Client: My target is the ATP synthase epsilon chain from Desulfurella: MEKINCTIVTPEKLIVSKEVDQVIAPGIVGEFGVLPNHVPFISILDVGVVKLFYDNLQDKYVVAGGYLEFDNNVANILCDEVFTKDNVTKEEANKALSELESKLNEEKPNTSEYENINKDLLKYKYILNVLFEGEK

The starting design is a 63-residue minibinder: MSFDEIFLRLADEFKKRLPDGKDVGAMLFRDGDEIKVDFIPNSGISEETKEKLEKFLEELQSQ

A model of the two together, with the target as the first chain:
Amino acid sequence: MEKINCTIVTPEKLIVSKEVDQVIAPGIVGEFGVLPNHVPFISILDVGVVKLFYDNLQDKYVVAGGYLEFDNNVANILCDEVFTKDNVTKEEANKALSELESKLNEEKPNTSEYENINKDLLKYKYILNVLFEGEK
Amino acid sequence: MSFDEIFLRLADEFKKRLPDGKDVGAMLFRDGDEIKVDFIPNSGISEETKEKLEKFLEELQSQ
Repeated sequence: MEKINCTIVTPEKLIVSKEVDQVIAPGIVGEFGVLPNHVPFISILDVGVVKLFYDNLQDKYVVAGGYLEFDNNVANILCDEVFTKDNVTKEEANKALSELESKLNEEKPNTSEYENINKDLLKYKYILNVLFEGEK
Repeated sequence: MSFDEIFLRLADEFKKRLPDGKDVGAMLFRDGDEIKVDFIPNSGISEETKEKLEKFLEELQSQ
């Protein structure tokens, strides 16, 4: 039975290094899942959730700005930001979301600034809905 | 049915149909409202097995 050696890193630190059965990631063109022995590839990741499945367990990581490299059953996920329950609080995410919603209302659609605010908004929505579901 | 649940069920079906110690490389991906499977070229998977797995995926999505 083949496993995938998955690492998730930011420029500052290693977030996780683990042998897993499957990886799901938020590709820029759509959500995808990788099984062992796939050919080498690189995918740009959208803002979303990386999911690692191992031993009937599941770990979830909210990611923003990154890519996944796969080769020889090694998945390297390199992201600008990665969030877990241990590195962000619900209160921080709610505050950020509220501030971003205010900023979004002040910007015109189809500008770079508007799109950047929307990406940050989506990031905090994932943090709240995925990491803190049921704590509202 | 969620993408996660479809993916995990298809992964289990792969394991049932393939020889021990050899995995067929595949990727599941969302394409609009559909979930599709992509098999690597020359994976050693028979055309019959490929068709059965694709039909299994279709059936999962129709529920």

How does it sit?

Consultant: Every structure and outcome here is computed rather than measured. The binder's first strand pairs with the target, its Ala26, Leu28 and Arg30 making backbone hydrogen bonds to target Leu35, Gly33 and Glu31. Alongside, the binder's first helix lays Phe3, Phe7 and Phe14 across a surface that includes target Ile24, Phe32 and Leu35. Binder loops meet target Asn37, His38 and Val39.

Client: Taking that as the working design, what does the swap D4G do?

Consultant: Asp4, in the binder's first helix, rests on target Ile24 and forms a salt bridge with Lys51, though it lies near the like-charged Glu31. The candidate comes out behind in the prediction. It has no reliable placement, but glycine cannot form the salt bridge and probably loosens the helix.

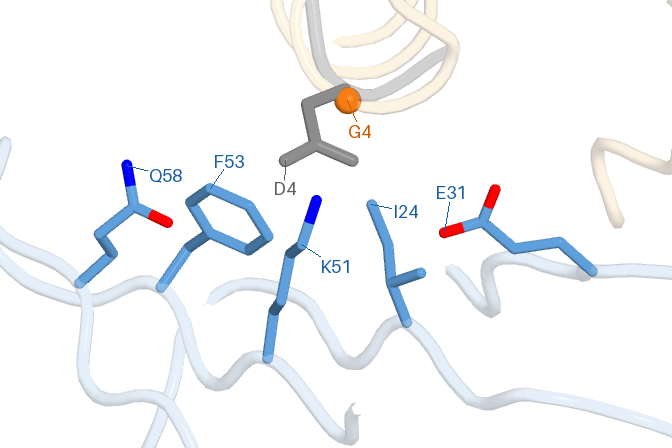
D4G near target Ile24, Glu31 and Lys51, with the old side chain gray, the new residue orange and target residues blue. The close-ups each come from a single predicted structure, whose polar contacts are dashed; the description keeps to bonds found in a majority of the models.

Client: What about L8K?

Consultant: Binder Leu8, a helical turn along, leans on target Phe53. Lysine comes out behind, and the modelled pose is uncertain. A charged side chain is plausibly a poorer partner for that ring than a compact, greasy one.

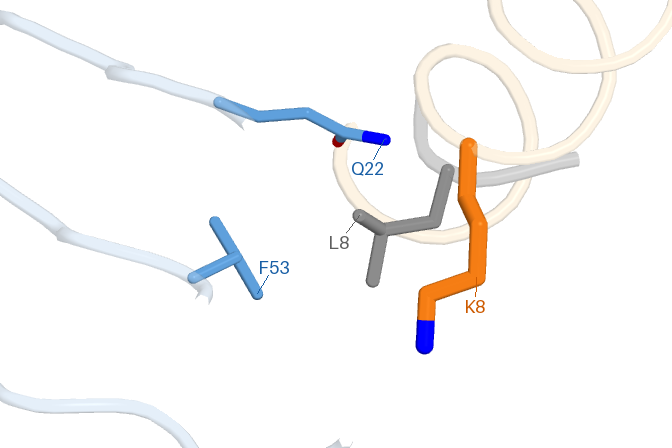
L8K beside target Gln22 and Phe53.

Client: And F3I?

Consultant: Phe3, near the start of the binder helix, touches target Ile24, Glu31 and Phe32. The prediction puts this candidate behind, without a dependable pose. Isoleucine stays hydrophobic, but its short, branched shape probably cannot cover the same surface as a flat ring.

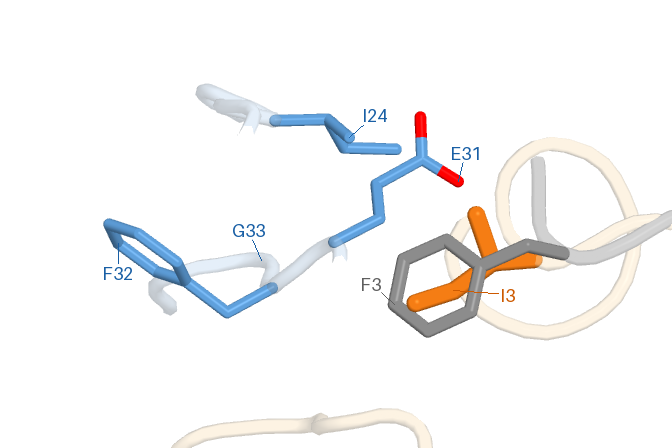
F3I with target Ile24, Glu31, Phe32 and Gly33.

Client: How does A11S fare?

Consultant: Ala11 on the binder helix sits against target Gln22. Serine comes out about level, so alanine stays. The new residue keeps that contact and adds a hydrogen bond to Gln22, which may only repay the cost of taking its hydroxyl out of water.

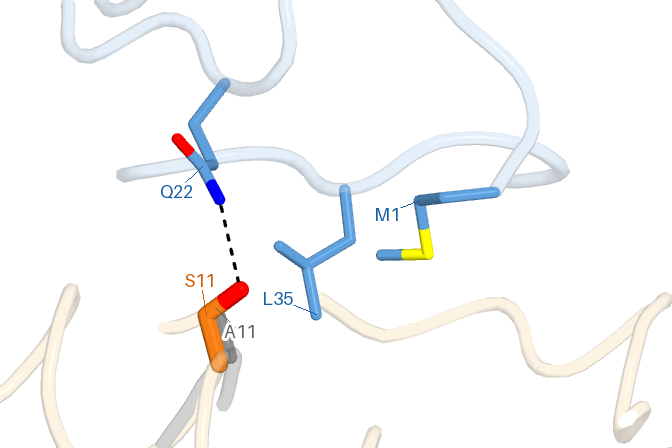
A11S near target Met1, Gln22 and Leu35.

Client: What happens with F7I?

Consultant: Binder Phe7 reaches from the helix across target Gln22, Ile24, Gly33, Val34 and Leu35. This one comes out behind in the prediction. Its placement is unresolved, though isoleucine likely lacks the reach and breadth to fill the space over Gly33, which has no side chain.

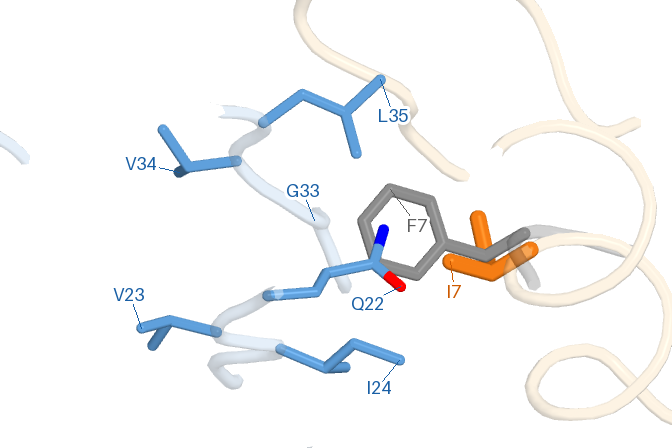
F7I among target Gln22, Ile24, Gly33, Val34 and Leu35.

Client: And L10F?

Consultant: Leu10, also in the binder's first helix, has no consistent contact with the target. The candidate comes out far ahead in the prediction and becomes the working design. Phe10 makes no lasting contact either, although binder Phe3 now also touches target Gly33. The contacts hardly explain so large a gain. Perhaps the ring fills the binder's own core better and steadies its binding face.

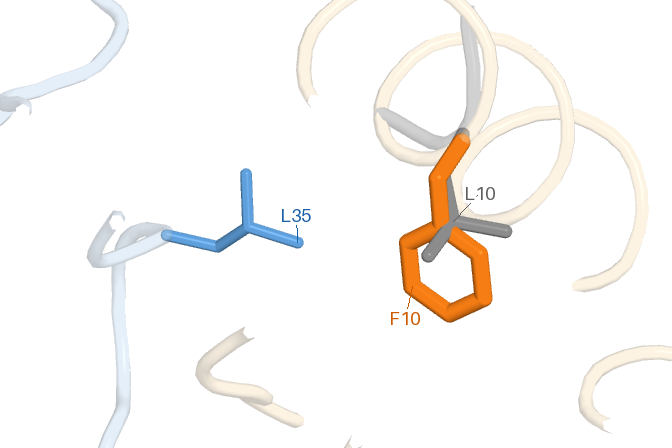
L10F, shown with target Leu35.

Client: With Phe10 in place, what about F3L?

Consultant: Binder Phe3 now covers target Ile24, Glu31, Phe32 and Gly33. Leucine comes out far behind, with no trustworthy pose. Taken with isoleucine, this suggests that hydrophobicity alone is insufficient here and that the ring's shape matters.

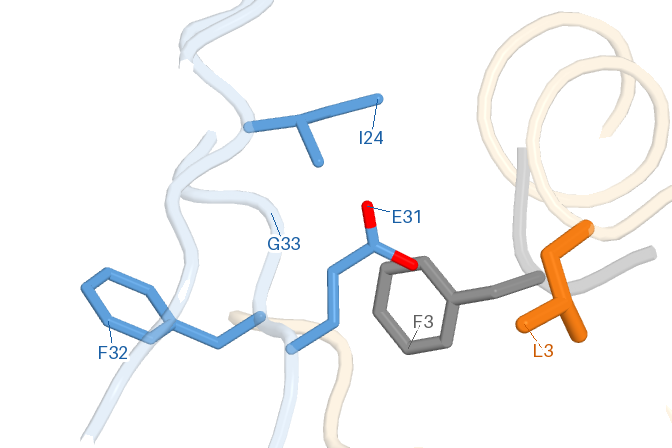
F3L beside target Ile24, Glu31, Phe32 and Gly33.

Client: What does A26M do?

Consultant: Ala26, on the binder's first strand, meets target Leu35 through a backbone hydrogen bond. Methionine comes out ahead in the prediction and joins the working design. It keeps that bond and lays its side chain on Leu35. Binder Lys15 also reaches Leu35, and binder Asp23 gains hydrogen bonds to target Asn37. The long, flexible side chain probably helps bury a leucine that alanine leaves partly uncovered.

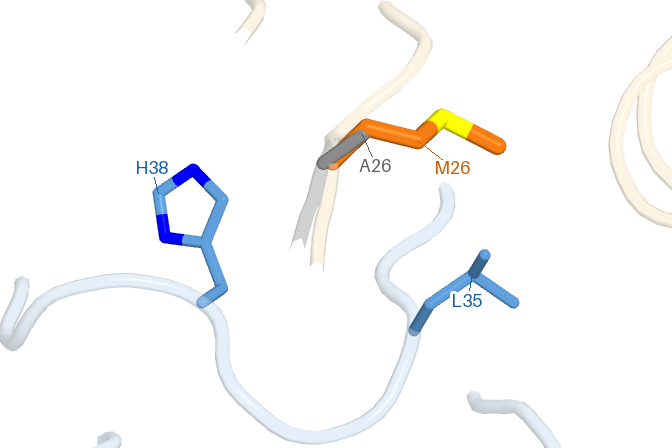
A26M with target Leu35 and His38.

Client: How about I40Y?

Consultant: Ile40, in a binder loop, lies against target His38 and Val39. The computed result leaves tyrosine far behind. It holds only Val39, while binder Phe3 loses target Gly33 and binder Asp23 loses its hydrogen bonds to target Asn37. The bulky ring may fit poorly and shift the binder as a whole.

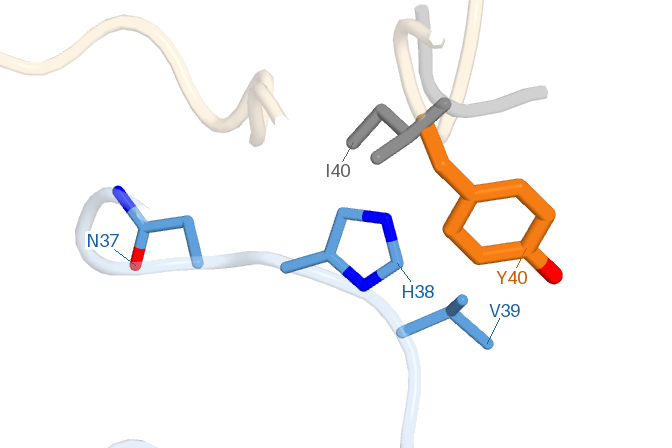
I40Y near target Asn37, His38 and Val39.

Client: And F3G?

Consultant: In the working design, the Phe3 ring still spans target Ile24 and Glu31 through Gly33. Glycine comes out far behind, and the binder cannot be placed with confidence. Removing the side chain presumably costs both that packing and some helix stability.

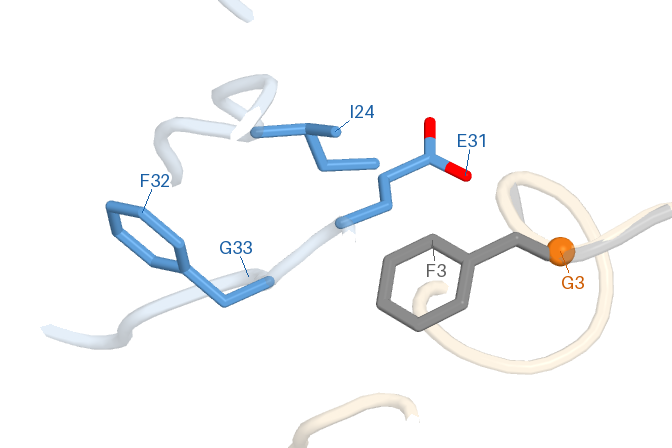
F3G, with the variant laid onto the earlier design's pose, near target Ile24, Glu31, Phe32 and Gly33.

Client: What about F7H?

Consultant: Binder Phe7 lies over target Gln22, Ile24 and Gly33 through Leu35. In the prediction, histidine comes out far behind. There is no firm pose to inspect, but its smaller, more polar ring seems ill suited to this largely nonpolar patch.

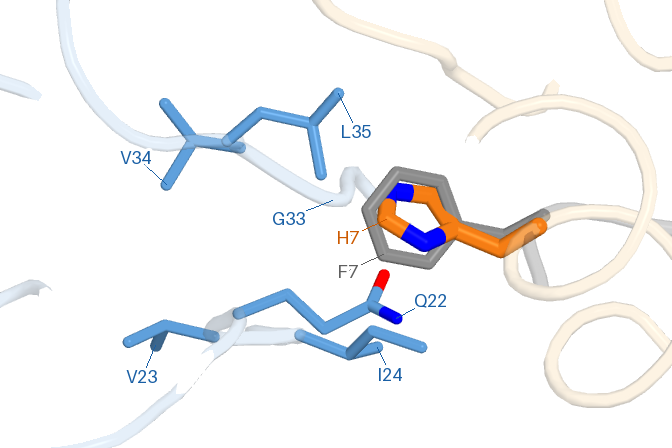
F7H among target Gln22, Ile24, Gly33, Val34 and Leu35.

Client: Where does D23E land?

Consultant: Asp23, in a binder loop, hydrogen-bonds to target Asn37 and sits near the similarly negative Glu2. Glutamate comes out roughly even and is not carried forward. It gives up the Asn37 bonds and touches Glu2, with the like charges still close. The changes may offset each other, or those bonds may be worth little.

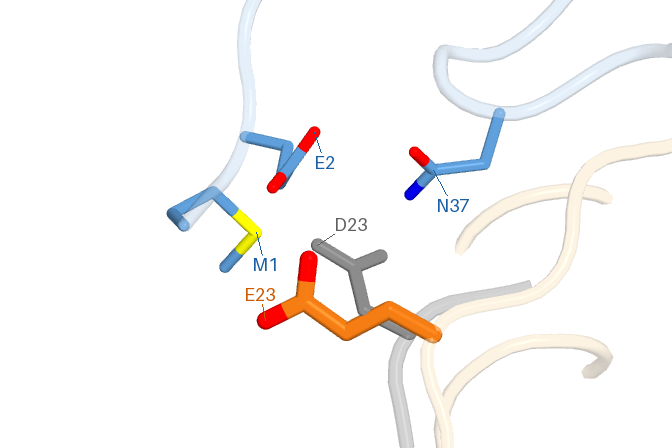
D23E with target Met1, Glu2 and Asn37.

Client: And I40N?

Consultant: Binder Ile40 still rests on target His38 and Val39. Asparagine comes out ahead in the prediction, so the working design now carries it with Phe10 and Met26. Asn40 trades that packing for a hydrogen bond to the backbone of target Asn37. The backbone of binder Gly21 also bonds to Asn37, while binder Asp23 loses its bonds there and leaves the vicinity of target Glu2. Binder Met27 gains target Val34, and binder Arg30 forms a salt bridge with target Glu31. A small amide probably suits the exposed backbone of this target loop better than isoleucine or tyrosine does.

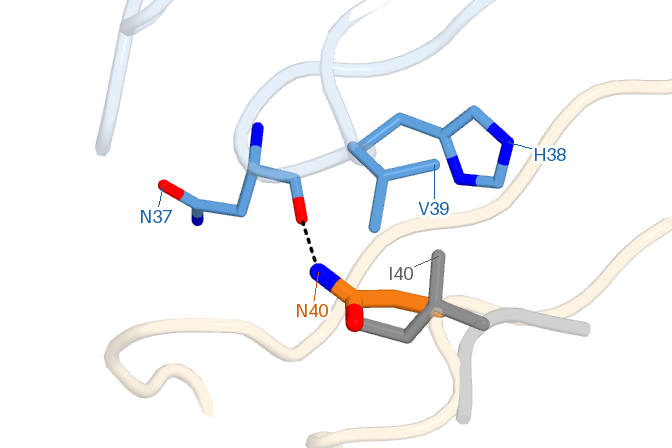
I40N beside target Asn37, His38 and Val39.

Client: What does F3Y do?

Consultant: Binder Phe3 continues to touch target Ile24, Glu31, Phe32 and Gly33. This candidate comes out far behind. Tyrosine keeps most of that packing but hydrogen-bonds to the Gly33 backbone instead of resting on it, and binder Phe7 loses target Val34. Making room for the hydroxyl may disturb both rings more than the bond repays.

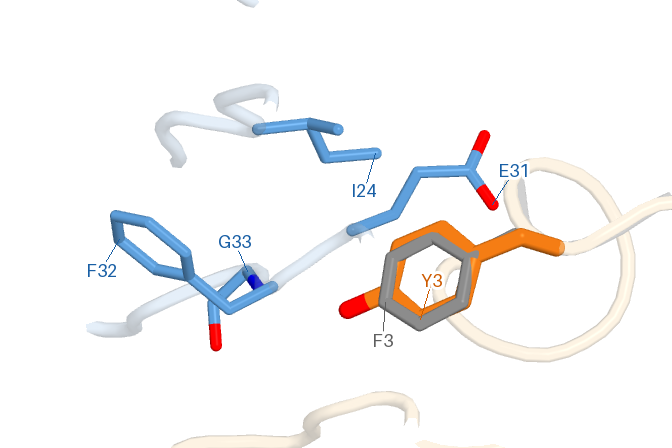
F3Y with target Ile24, Glu31, Phe32 and Gly33.

Client: How does F7M compare?

Consultant: Binder Phe7 now contacts target Gln22, Ile24, Gly33 and Val34. The prediction places methionine far behind. It touches all of those plus Leu35, but binder Asp4 moves from target Ile24 to Phe53 and Gln58, binder Lys15 loses target Leu35, and binder Gly21 loses target Asn37. As with isoleucine and histidine, the likely shortcoming is the lack of a broad, rigid, nonpolar face.

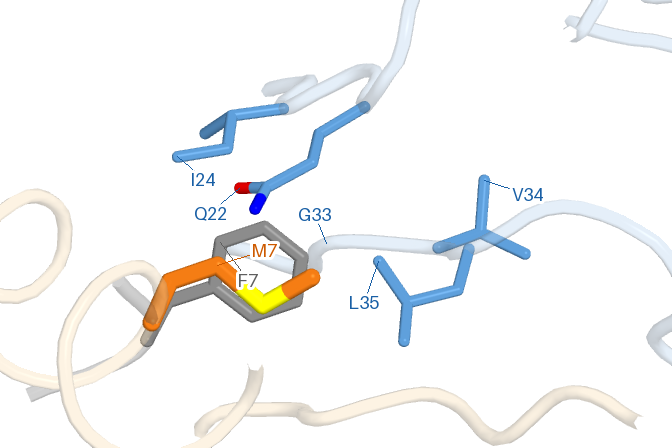
F7M among target Gln22, Ile24, Gly33, Val34 and Leu35.

Client: What about D38E?

Consultant: Asp38, on the binder's second strand, touches and hydrogen-bonds to target His38. Glutamate comes out behind in the prediction. Both contacts survive, but binder Gly21 loses its bond to target Asn37 and binder Asp23 again nears target Glu2. Holding His38 with a longer side chain may nudge the nearby loop out of position.

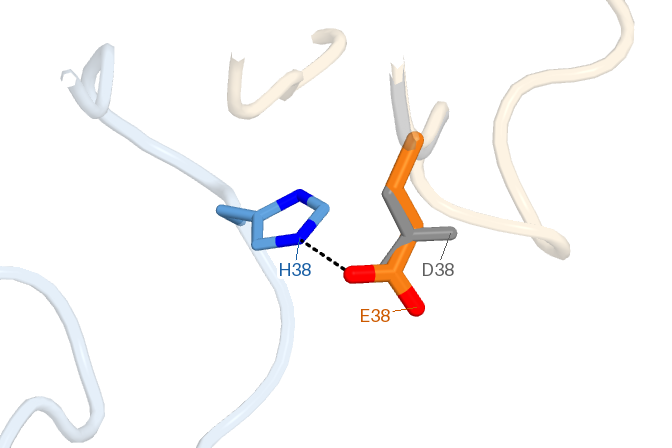
D38E beside target His38.

Client: And D23P?

Consultant: Binder Asp23 now only grazes target Asn37. Proline comes out behind. It presses against Asn37, but the bond from binder Gly21 to that residue disappears. Its constrained backbone probably reshapes the loop.

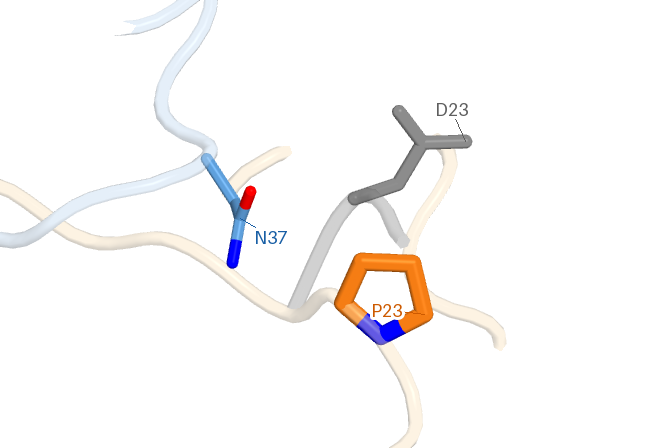
D23P near target Asn37, with the old binder laid onto the new pose.

Client: What happens with G21D?

Consultant: Gly21, in the same binder loop, bonds through its backbone to target Asn37. The swap comes out behind in the prediction. Asp21 finds no stable partner on the target. Binder Met27 loses target Val34 and binder Asp38 loses its hydrogen bond to target His38, although binder Asn40 picks up target Val39. Glycine may permit a turn that aspartate adopts less easily.

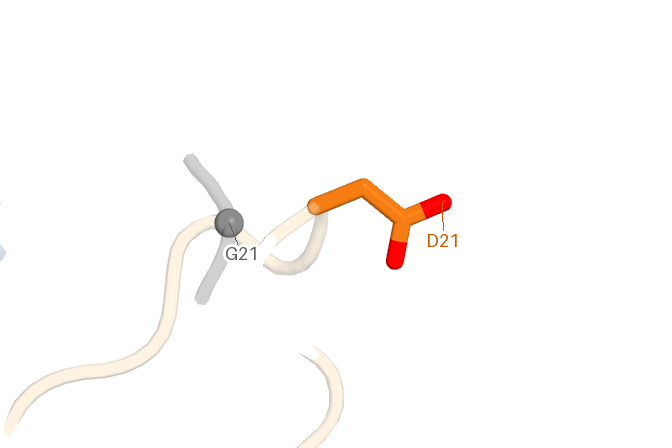
G21D, with no target residue close enough to be drawn.

Client: Which design is best overall?

Consultant: The one carrying L10F, A26M and I40N, which comes out far ahead of the start and has a confidently predicted interface: MSFDEIFLRFADEFKKRLPDGKDVGMMLFRDGDEIKVDFNPNSGISEETKEKLEKFLEELQSQ

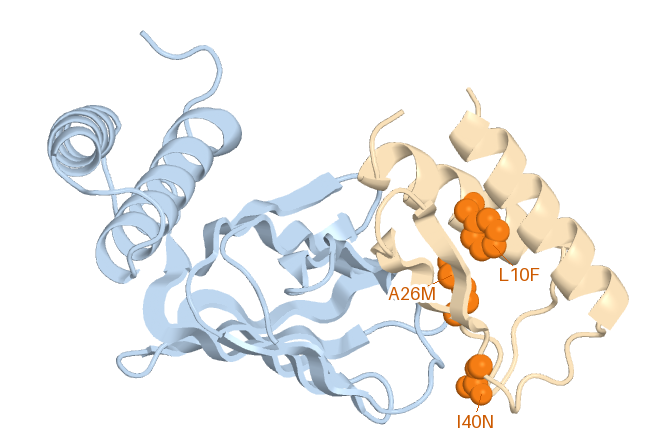
The whole final complex, with the target pale blue, the binder pale orange and the side chains changed by L10F, A26M and I40N as orange spheres.

Client: So what does this target want from a binder?

Consultant: The predictions favor a strand paired with the backbone of target Glu31, Gly33 and Leu35, beside a helix that sets phenylalanines at binder positions 3 and 7 over target Ile24 and Gly33. They favor keeping binder Asp4 by target Lys51 and binder Leu8 on target Phe53, with methionine at binder position 26 to cover target Leu35. Phenylalanine is also preferred at binder position 10, possibly as internal support.

Around target Asn37 and His38, they favor small or compact polar residues: Gly21, Asp38 and Asn40 on the binder. They disfavor tyrosine at binder position 40, extra length at 38, proline at 23, and every tested replacement for the rings at 3 and 7, however conservative it looks. An added hydrogen bond is not enough by itself, and seems to improve predicted binding only when the surrounding fit improves too.